# Minibinder design against a DtxR family repressor

The target is an iron (metal) dependent repressor of the DtxR family, from Bacillota.

Target sequence, possibly a single domain: MISVNSSRENYIQAIYRLSSEVGYTTNKEISDFFKISKSSASEMVKKLKSENYLEVENKQISLTNEGVELAEKIISAHRIWEYFLSEYLDMSLEEIHKQSDLLEHVTDDELLEKLNKFLNYPKKCPCGEIIYENK

Starting minibinder: NHISAAETARIMNGIFERHEENELVRVLRTIFEAAEARLARRPQLADEFDVSVIALAMILLNHIPSLSEEERRQLRELIRLLDEQRRRRQQQ

Predicted starting complex, target first:
Amino acid sequence: MISVNSSRENYIQAIYRLSSEVGYTTNKEISDFFKISKSSASEMVKKLKSENYLEVENKQISLTNEGVELAEKIISAHRIWEYFLSEYLDMSLEEIHKQSDLLEHVTDDELLEKLNKFLNYPKKCPCGEIIYENK
Amino acid sequence: NHISAAETARIMNGIFERHEENELVRVLRTIFEAAEARLARRPQLADEFDVSVIALAMILLNHIPSLSEEERRQLRELIRLLDEQRRRRQQQ
Repeated sequence: MISVNSSRENYIQAIYRLSSEVGYTTNKEISDFFKISKSSASEMVKKLKSENYLEVENKQISLTNEGVELAEKIISAHRIWEYFLSEYLDMSLEEIHKQSDLLEHVTDDELLEKLNKFLNYPKKCPCGEIIYENK
Repeated sequence: NHISAAETARIMNGIFERHEENELVRVLRTIFEAAEARLARRPQLADEFDVSVIALAMILLNHIPSLSEEERRQLRELIRLLDEQRRRRQQQ
């Protein structure tokens, strides 16, 4: 259950990161990042393109506006959970990263806003990274 | 209409036990136990505990399809009670 949605969203996040410098990435970079075959990476890229999260042109893979919006929401959810777990529940850094990786994929807009409002819309996670939802 | 942390724990732990094979449920249990431990050390953090439980209950309702209708009713009522008691604290 969680693994299917996690896999798609992990690709969106990875592509966001991999494409940050030049605006695109490649199937090779994606397959190398996940340590999987090029055919497995290509299958997921095809699926995400069909869902309107990616564009593919001349072997260059980039996020659509919808893909960027999803990536930044997932990253924001991750960082908001890190803030909550660190500041309010006294969890260790290792546990925080592990739990936030799973929780980001099950945090819909309503839940994200409830947490955000409770936390008074923090601008940065404890690691100092920007929470895009609140910038 | 108040609900104690002990009754909250009875409901949540019952659901966690019945669905322990689900990886997400095990994650939520870990977070709940951290919230319980924090409340035990600092009872004044009742609001933070209630927020934690509301968040976990919302995730369970939306992402654990194996929940029974009774479990869904319990979680919805729990969210309602916790939201209400948070509102009452804020009016003080």

All structures and effects on binding described here are computed predictions, not laboratory measurements.

## Helices 2 and 3 along the target's hydrophobic face

The first design changes glutamate 48 to tryptophan and methionine 58 to asparagine, both in binder helix 3. Glu48 rests against target Tyr88 and Phe118, and Met58 against target Glu110, Leu111 and Lys114. Carrying both changes, the binder is predicted to attach far less firmly, so the starting design remains the incumbent. No reliable bound structure emerges. Tryptophan may be too bulky, or asparagine too short and polar to replace methionine.

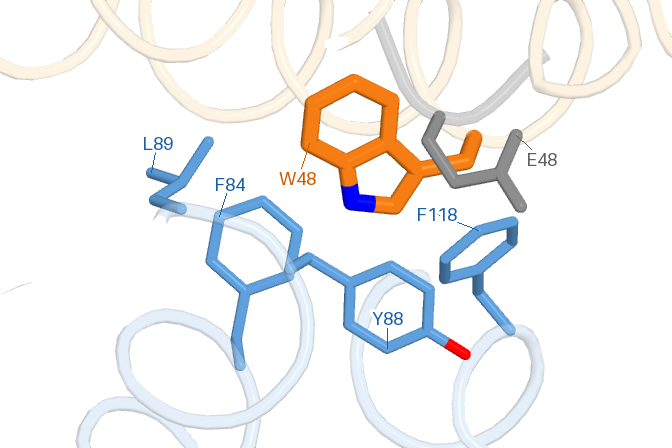
Glutamate 48 to tryptophan, with the old side chain gray, the new one orange, and target Phe84, Tyr88, Leu89 and Phe118 blue. In every panel, a dashed line is a polar contact in that particular model; the description keeps to bonds found in a majority of the models.

The next design pairs methionine 58 to asparagine with valine 27 to leucine, in helix 2, where Val27 touches target Leu102. With these in place, the binder is expected to bind far worse than the incumbent. Its position on the target is again uncertain. The shared Asn58 is the natural suspect, although it is never tested alone.

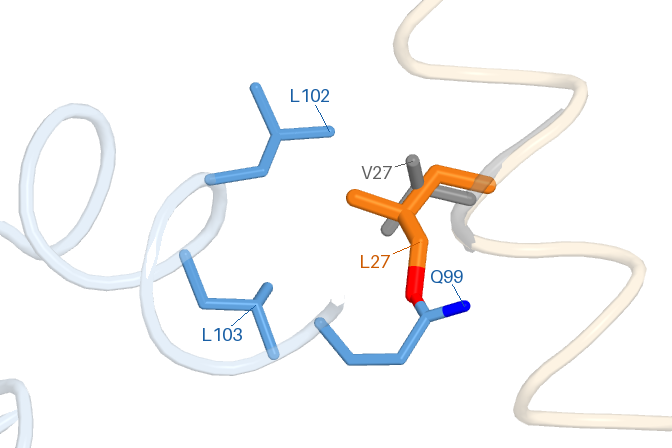
Valine 27 to leucine, beside target Gln99, Leu102 and Leu103.

## The rim near target Val106 and Lys114

Leucine 24 to methionine, in helix 2, comes with aspartate 83 to glutamate, in helix 4. Leu24 contacts target Val106, while Asp83 only grazes target Lys114. The computed verdict is an improved binder, which becomes the incumbent. Met24 reaches target Leu102 as well as Val106, and Glu83 forms a salt bridge with target Lys114. Both side chains are longer, and the extra reach of either could explain the gain.

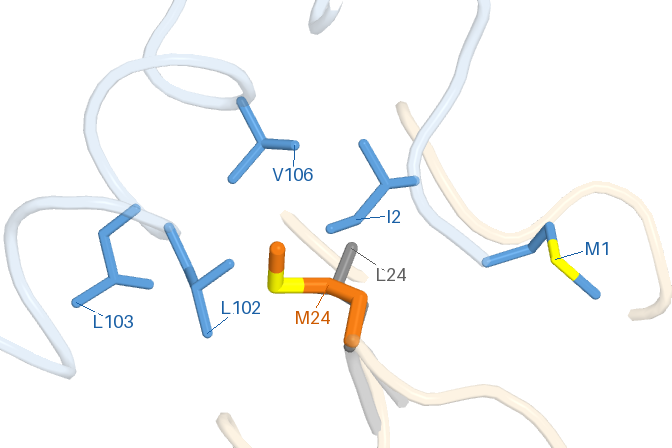
Leucine 24 to methionine, with target Met1, Ile2, Leu102, Leu103 and Val106.

Asparagine 22 to tryptophan changes a binder loop residue that has no lasting contact with the target. Under this change, the interface is predicted to weaken, and Asn22 stays. Tryptophan finds no stable partner either, so the contacts do not explain the loss.

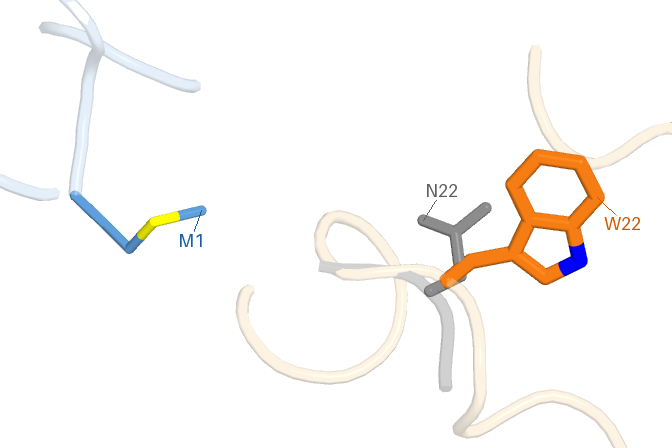
Asparagine 22 to tryptophan, shown with target Met1.

Histidine 63 to asparagine changes a helix 3 residue that lies against target Val106 and hydrogen bonds to its backbone. Carrying Asn63, the binder is predicted to attach more firmly, and the change is kept. Asparagine still touches Val106 but loses the hydrogen bond. A smaller side chain may fit more easily here, though the contacts alone do not account for the improvement.

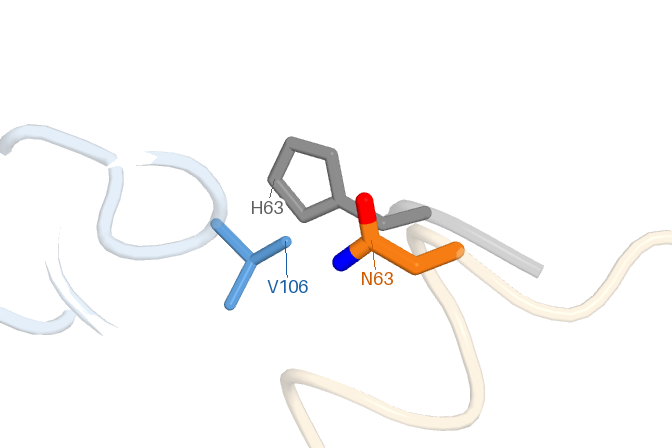
Histidine 63 to asparagine, next to target Val106.

## Around target Phe84, and the Leu102 edge

Alanine 35 to valine, in helix 2, is combined with glutamate 48 to aspartate. Ala35 just brushes target Leu89, and Glu48 lies against target Tyr88 and Phe118. With this pair in place, modelled binding is far worse, and the incumbent stands. The binder has no dependable placement. Branched valine may crowd its site, or the shorter aspartate may cover the aromatic rings poorly; both also favor helices less than the residues they replace.

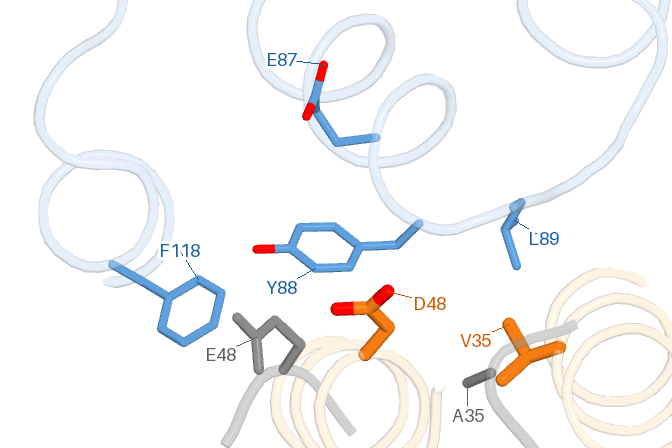
Glutamate 48 to aspartate and alanine 35 to valine, with target Glu87, Tyr88, Leu89 and Phe118.

In helix 3, alanine 46 to proline accompanies serine 52 to alanine. Ala46 makes no consistent target contact, while Ser52 meets target Phe84. The predicted verdict is a better binder, and both changes enter the incumbent. Ala52 keeps the Phe84 contact, and Pro46 stays off the target. Elsewhere, binder Ala34, Asp47 and Ala55 gain contacts with target Met91, Phe118 and Trp81, respectively. Removing a hydroxyl beside an aromatic ring may let the helices sit closer, but proline could also contribute by stiffening the start of helix 3.

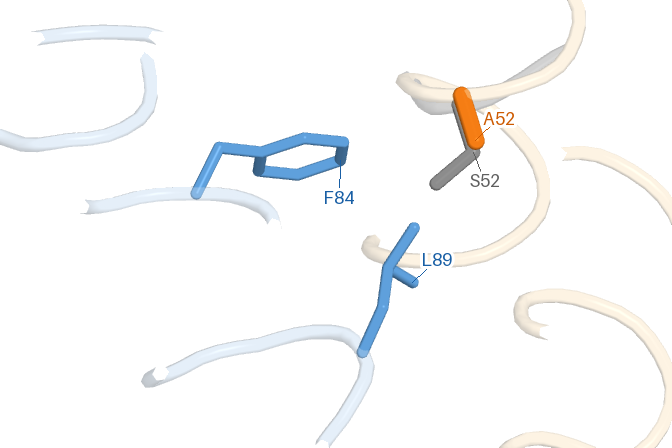
Serine 52 to alanine, with target Phe84 and Leu89.

Another design changes alanine 52 to tryptophan and methionine 58 to tyrosine. Ala52 faces target Phe84, and Met58 spans target Glu110, Leu111 and Lys114. Under these changes, the interface is expected to become far weaker, and neither is kept. No trustworthy complex is predicted. A large ring in alanine's space could push the helix away, although the loss of flexible Met58 may matter too.

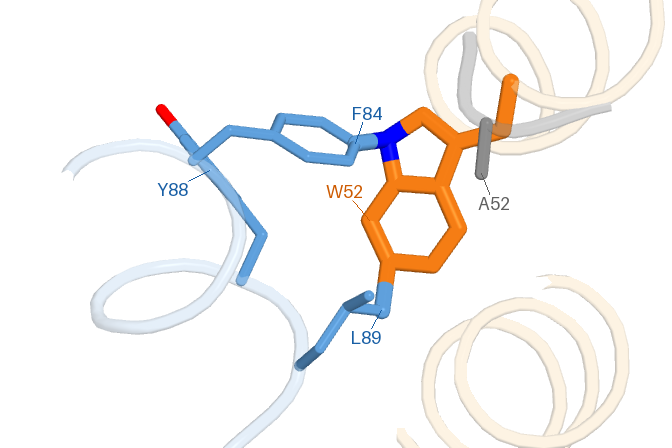
Alanine 52 to tryptophan, with target Phe84, Tyr88 and Leu89.

Methionine 24 to leucine restores the starting residue at a position that now touches target Ile2, Leu102 and Val106. Carrying leucine, the binder is predicted to attach about as firmly, so the incumbent keeps Met24. Leu24 contacts only Val106. Methionine's extra contacts thus seem to add little, which suggests that Glu83 drove their earlier joint gain, though the binder has since changed elsewhere.

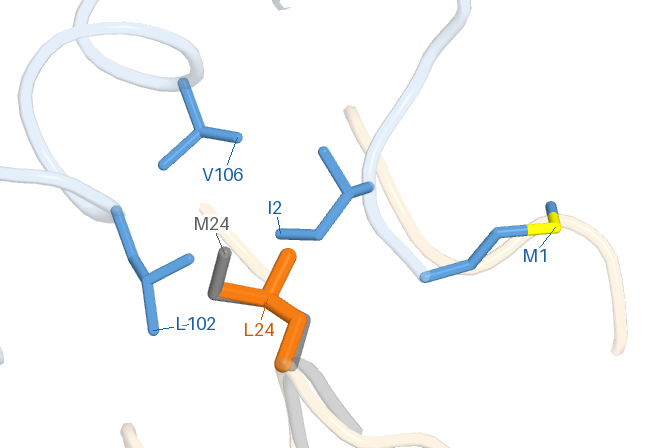
Methionine 24 to leucine, with target Met1, Ile2, Leu102 and Val106.

Alanine 34 to valine, in helix 2, is tried with alanine 52 to tryptophan. These alanines touch target Met91 and Phe84, respectively. With both replaced, the binder is expected to bind far worse, and the incumbent is unchanged. The prediction settles on no clear binding arrangement. Trp52 now appears in two such designs, which points to crowding there without clearing Val34.

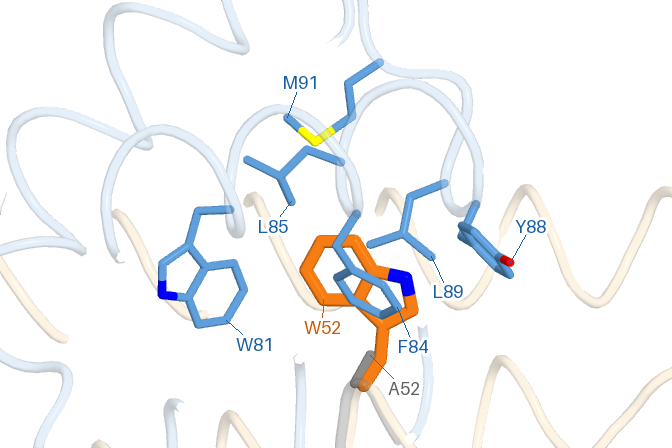
Alanine 52 to tryptophan, laid onto the earlier design's pose, with target Trp81, Phe84, Leu85, Tyr88, Leu89 and Met91.

## The target's Asp90 loop and Trp81 patch

Arginine 38 to lysine, in helix 2, comes with isoleucine 59 to phenylalanine, in helix 3. Arg38 lies against target Tyr88 and Asp90, hydrogen bonding to the backbone of the first and forming a salt bridge with the second. Ile59 sits among target Trp81, Val106 and Leu111. The computed verdict is a severely impaired binder, which is set aside. Its contacts cannot be read with confidence. Lysine keeps the charge but may miss arginine's hydrogen bonding geometry, while phenylalanine may overfill isoleucine's site.

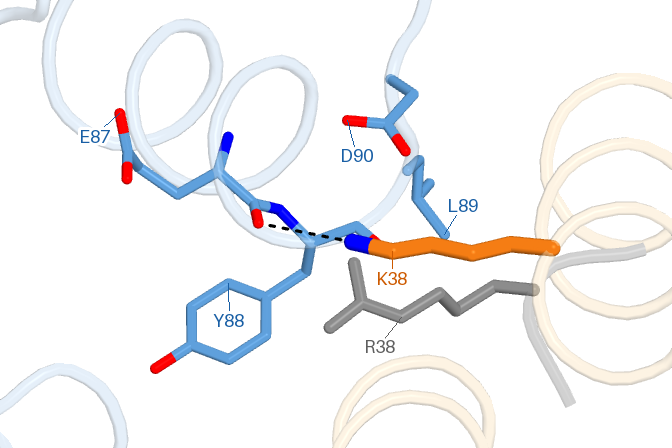
Arginine 38 to lysine, with target Glu87, Tyr88, Leu89 and Asp90.

The next design changes arginine 38 to asparagine and glutamate 48 to valine. Arg38 engages target Tyr88 and Asp90, and Glu48 meets target Tyr88 and Phe118. Under these changes, the interface is predicted to strengthen, giving a new incumbent. Asn38 retains the hydrogen bond to the Tyr88 backbone and touches target Leu89, while binder Arg42 takes over the Asp90 salt bridge. Val48 contacts target Phe84 along with Tyr88 and Phe118, although binder Val51 loses Phe84. Binder Val27 and Ala34 also gain target Leu103 and Leu89, respectively. A compact nonpolar residue probably suits the aromatic cluster better than a carboxylate does, but neither change is isolated.

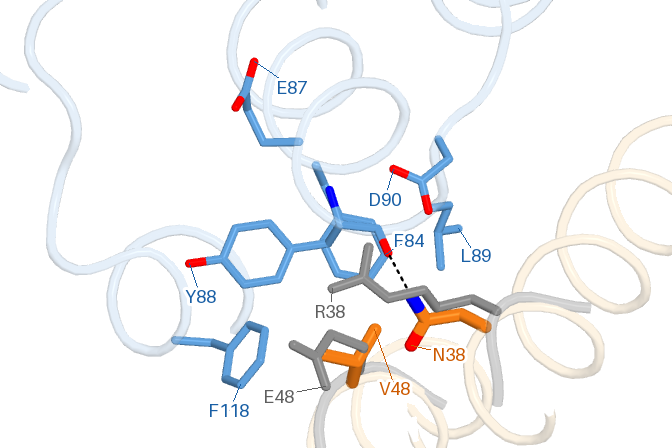
Arginine 38 to asparagine and glutamate 48 to valine, with target Phe84, Glu87, Tyr88, Leu89, Asp90 and Phe118.

Alanine 34 to glycine is paired with isoleucine 54 to arginine, in helix 3. Ala34 nestles against target Leu89 and Met91, while Ile54 hardly reaches target Lys114. Carrying both changes, the binder is predicted to attach far less firmly, and neither is adopted. Gly34 only skims Leu89, Arg54 puts a positive charge near Lys114, and binder Asp47 loses target Phe118. Lost packing, a more flexible helix and charge repulsion could all contribute.

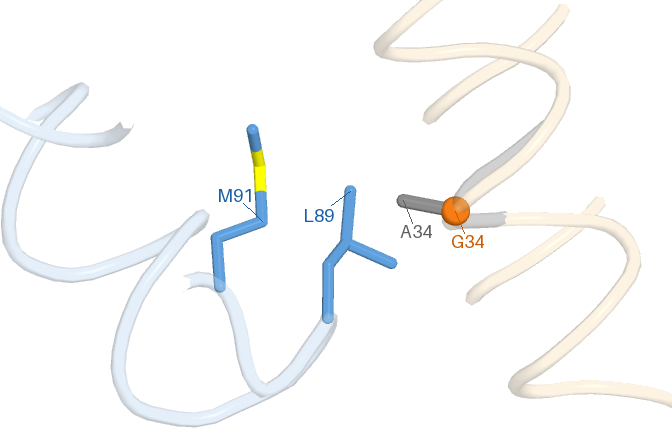
Alanine 34 to glycine, with target Leu89 and Met91.

Asparagine 38 to tyrosine accompanies alanine 55 to tyrosine, in helix 3. Asn38 bonds to the target Tyr88 backbone and touches Leu89, and Ala55 meets target Trp81. With both tyrosines in place, modelled binding is worse, so the incumbent stays. Tyr38 contacts Tyr88 and Leu89 without the hydrogen bond. Tyr55 reaches target Trp81, Leu111, Lys114 and Leu115, and hydrogen bonds to the Lys114 backbone. However, binder Asp47 and Val48 lose target Phe118, and Val48 also loses target Phe84. The added bulk may gain local contacts at the cost of lifting the start of helix 3.

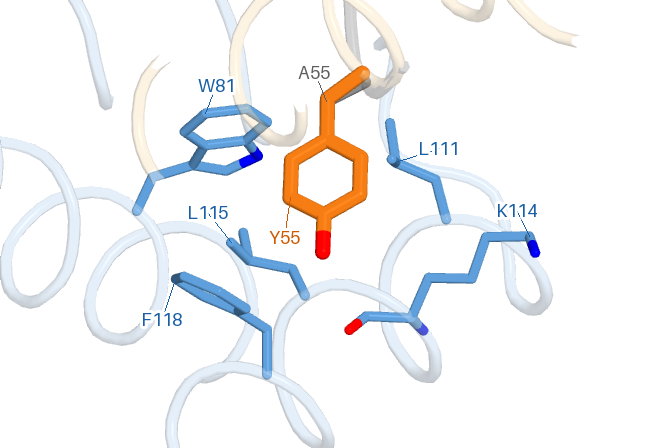
Alanine 55 to tyrosine, with target Trp81, Leu111, Lys114, Leu115 and Phe118.

## Target Leu103, Phe118 and the binder's Arg42 loop

Isoleucine 31 to leucine changes a helix 2 residue seated against target Leu85 and Leu103. The predicted verdict is a roughly equivalent binder, and Ile31 is retained. Leu31 touches only Leu103. Binder Val27 shifts from target Leu103 to Leu102, which binder Met24 releases, and binder Val51 regains target Phe84. This hydrophobic surface seems to absorb a small change of shape by redistributing contacts.

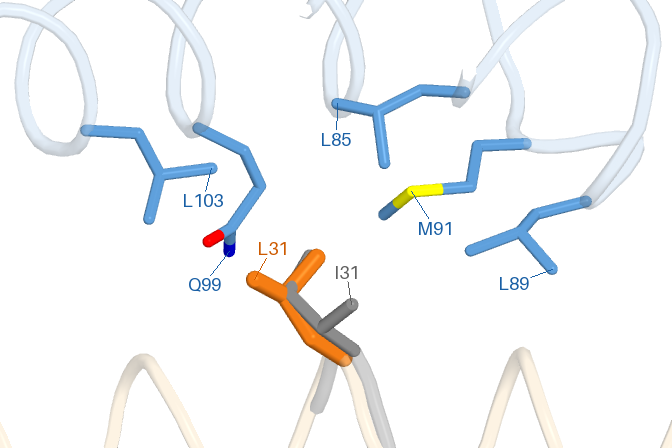
Isoleucine 31 to leucine, with target Leu85, Leu89, Met91, Gln99 and Leu103.

Valine 51 to phenylalanine enlarges a helix 3 residue that touches target Phe118. Under this change, the modelled interface is about as strong as before, and Val51 stays. Phe51 reaches target Phe84, Lys114, Leu115 and Phe118, while binder Val27 and Arg86 gain target Leu102 and Phe118, respectively. In exchange, binder Asp47 and Val48 lose Phe118, and binder Asn38 loses target Leu89. The gains and losses appear to cancel.

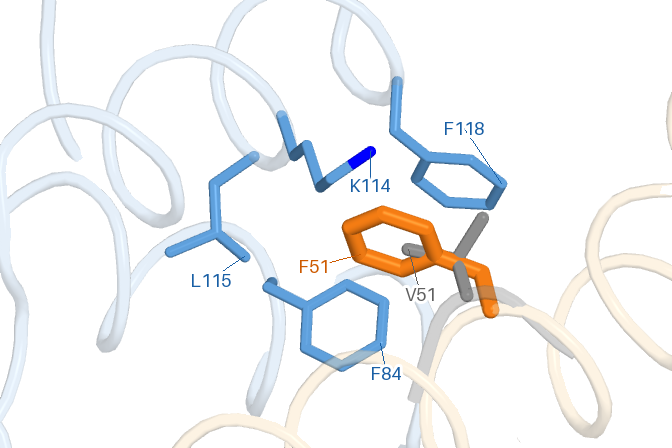
Valine 51 to phenylalanine, with target Phe84, Lys114, Leu115 and Phe118.

Arginine 42 to histidine, in a binder loop, comes with valine 51 to leucine. Arg42 forms the salt bridge with target Asp90, and Val51 touches target Phe118. Carrying this pair, the binder is expected to attach far less firmly, and the incumbent holds. His42 has no lasting target contact, while Leu51 meets target Phe84, Leu115 and Phe118. Binder Val27 gains target Gln99, but binder Asn38 and Asp47 lose target Leu89 and Phe118, respectively. Since position 51 tolerates phenylalanine, the missing salt bridge is the likelier cause.

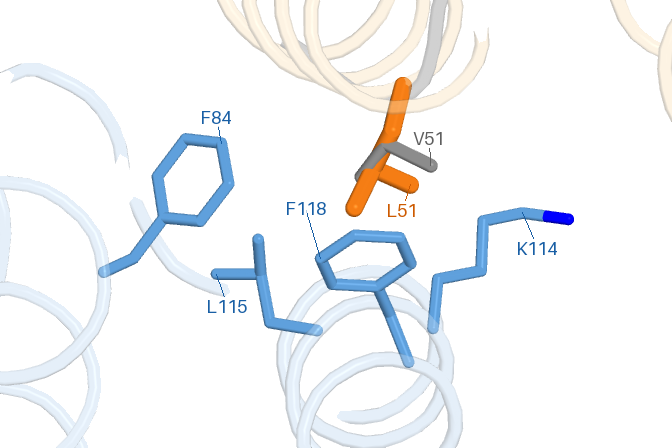
Valine 51 to leucine, with target Phe84, Lys114, Leu115 and Phe118.

Arginine 42 to glycine is combined with valine 48 to phenylalanine. Arg42 pairs with target Asp90, and Val48 sits among target Phe84, Tyr88 and Phe118. With these changes in place, predicted binding is far worse, and neither is kept. Gly42 does not engage the target. Phe48 keeps valine's partners and adds target Leu89, and binder Leu45 gains target Tyr88. Meanwhile, binder Ala34, Asn38 and Asp47 lose target Met91, Leu89 and Phe118, respectively. The lost salt bridge is again a plausible cause, perhaps compounded by crowding from Phe48.

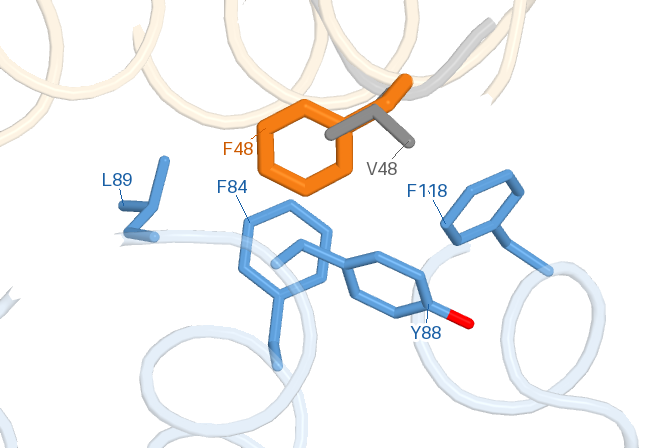
Valine 48 to phenylalanine, with target Phe84, Tyr88, Leu89 and Phe118.

## The whole interface

The best design is predicted to bind far better than the start. It carries leucine 24 to methionine, arginine 38 to asparagine, alanine 46 to proline, glutamate 48 to valine, serine 52 to alanine, histidine 63 to asparagine and aspartate 83 to glutamate.

Final sequence: NHISAAETARIMNGIFERHEENEMVRVLRTIFEAAEANLARRPQLPDVFDVAVIALAMILLNNIPSLSEEERRQLRELIRLLEEQRRRRQQQ

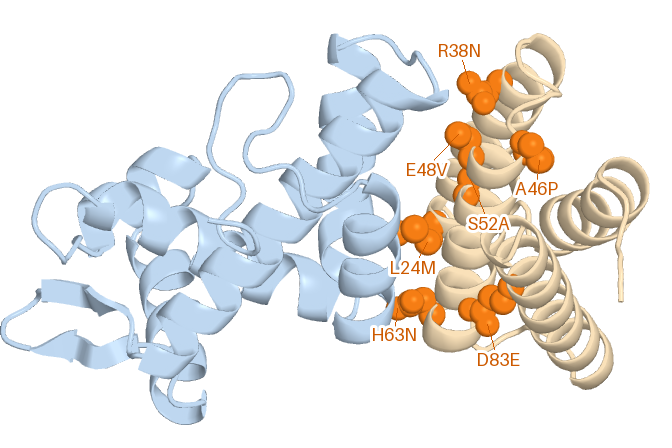
The final complex, with the target pale blue, the binder pale orange, and side chains that differ from the start as orange spheres.

The predictions favor a closely fitted nonpolar face on binder helices 2 and 3. On helix 2, Met24, Val27 and Ile31 cover the target's Leu85, Leu102, Leu103 and Val106, with leucine about as good at 24 or 31. On helix 3, compact Val48 meets the target's Phe84, Tyr88 and Phe118, while Met58 and Ile59 cover the surface around target Leu111. Alanine is favored at binder positions 34, 52 and 55, where space appears tight.

Around this core, the favored polar contacts are salt bridges from binder Arg42 to target Asp90 and from binder Glu83 to target Lys114. Binder Asn38 and Asn62 hydrogen bond to the target's Tyr88 backbone and Asp108, respectively, and asparagine is preferred over histidine at binder position 63.

The predictions disfavor removing the binder's Arg42 or Met58, placing large rings at 48, 52, 55 or 59, using glycine at 34, and bringing positive charge near target Lys114, although these warnings all rest on paired changes. Extra contacts from a larger side chain bring no predicted benefit when its neighbors lose theirs.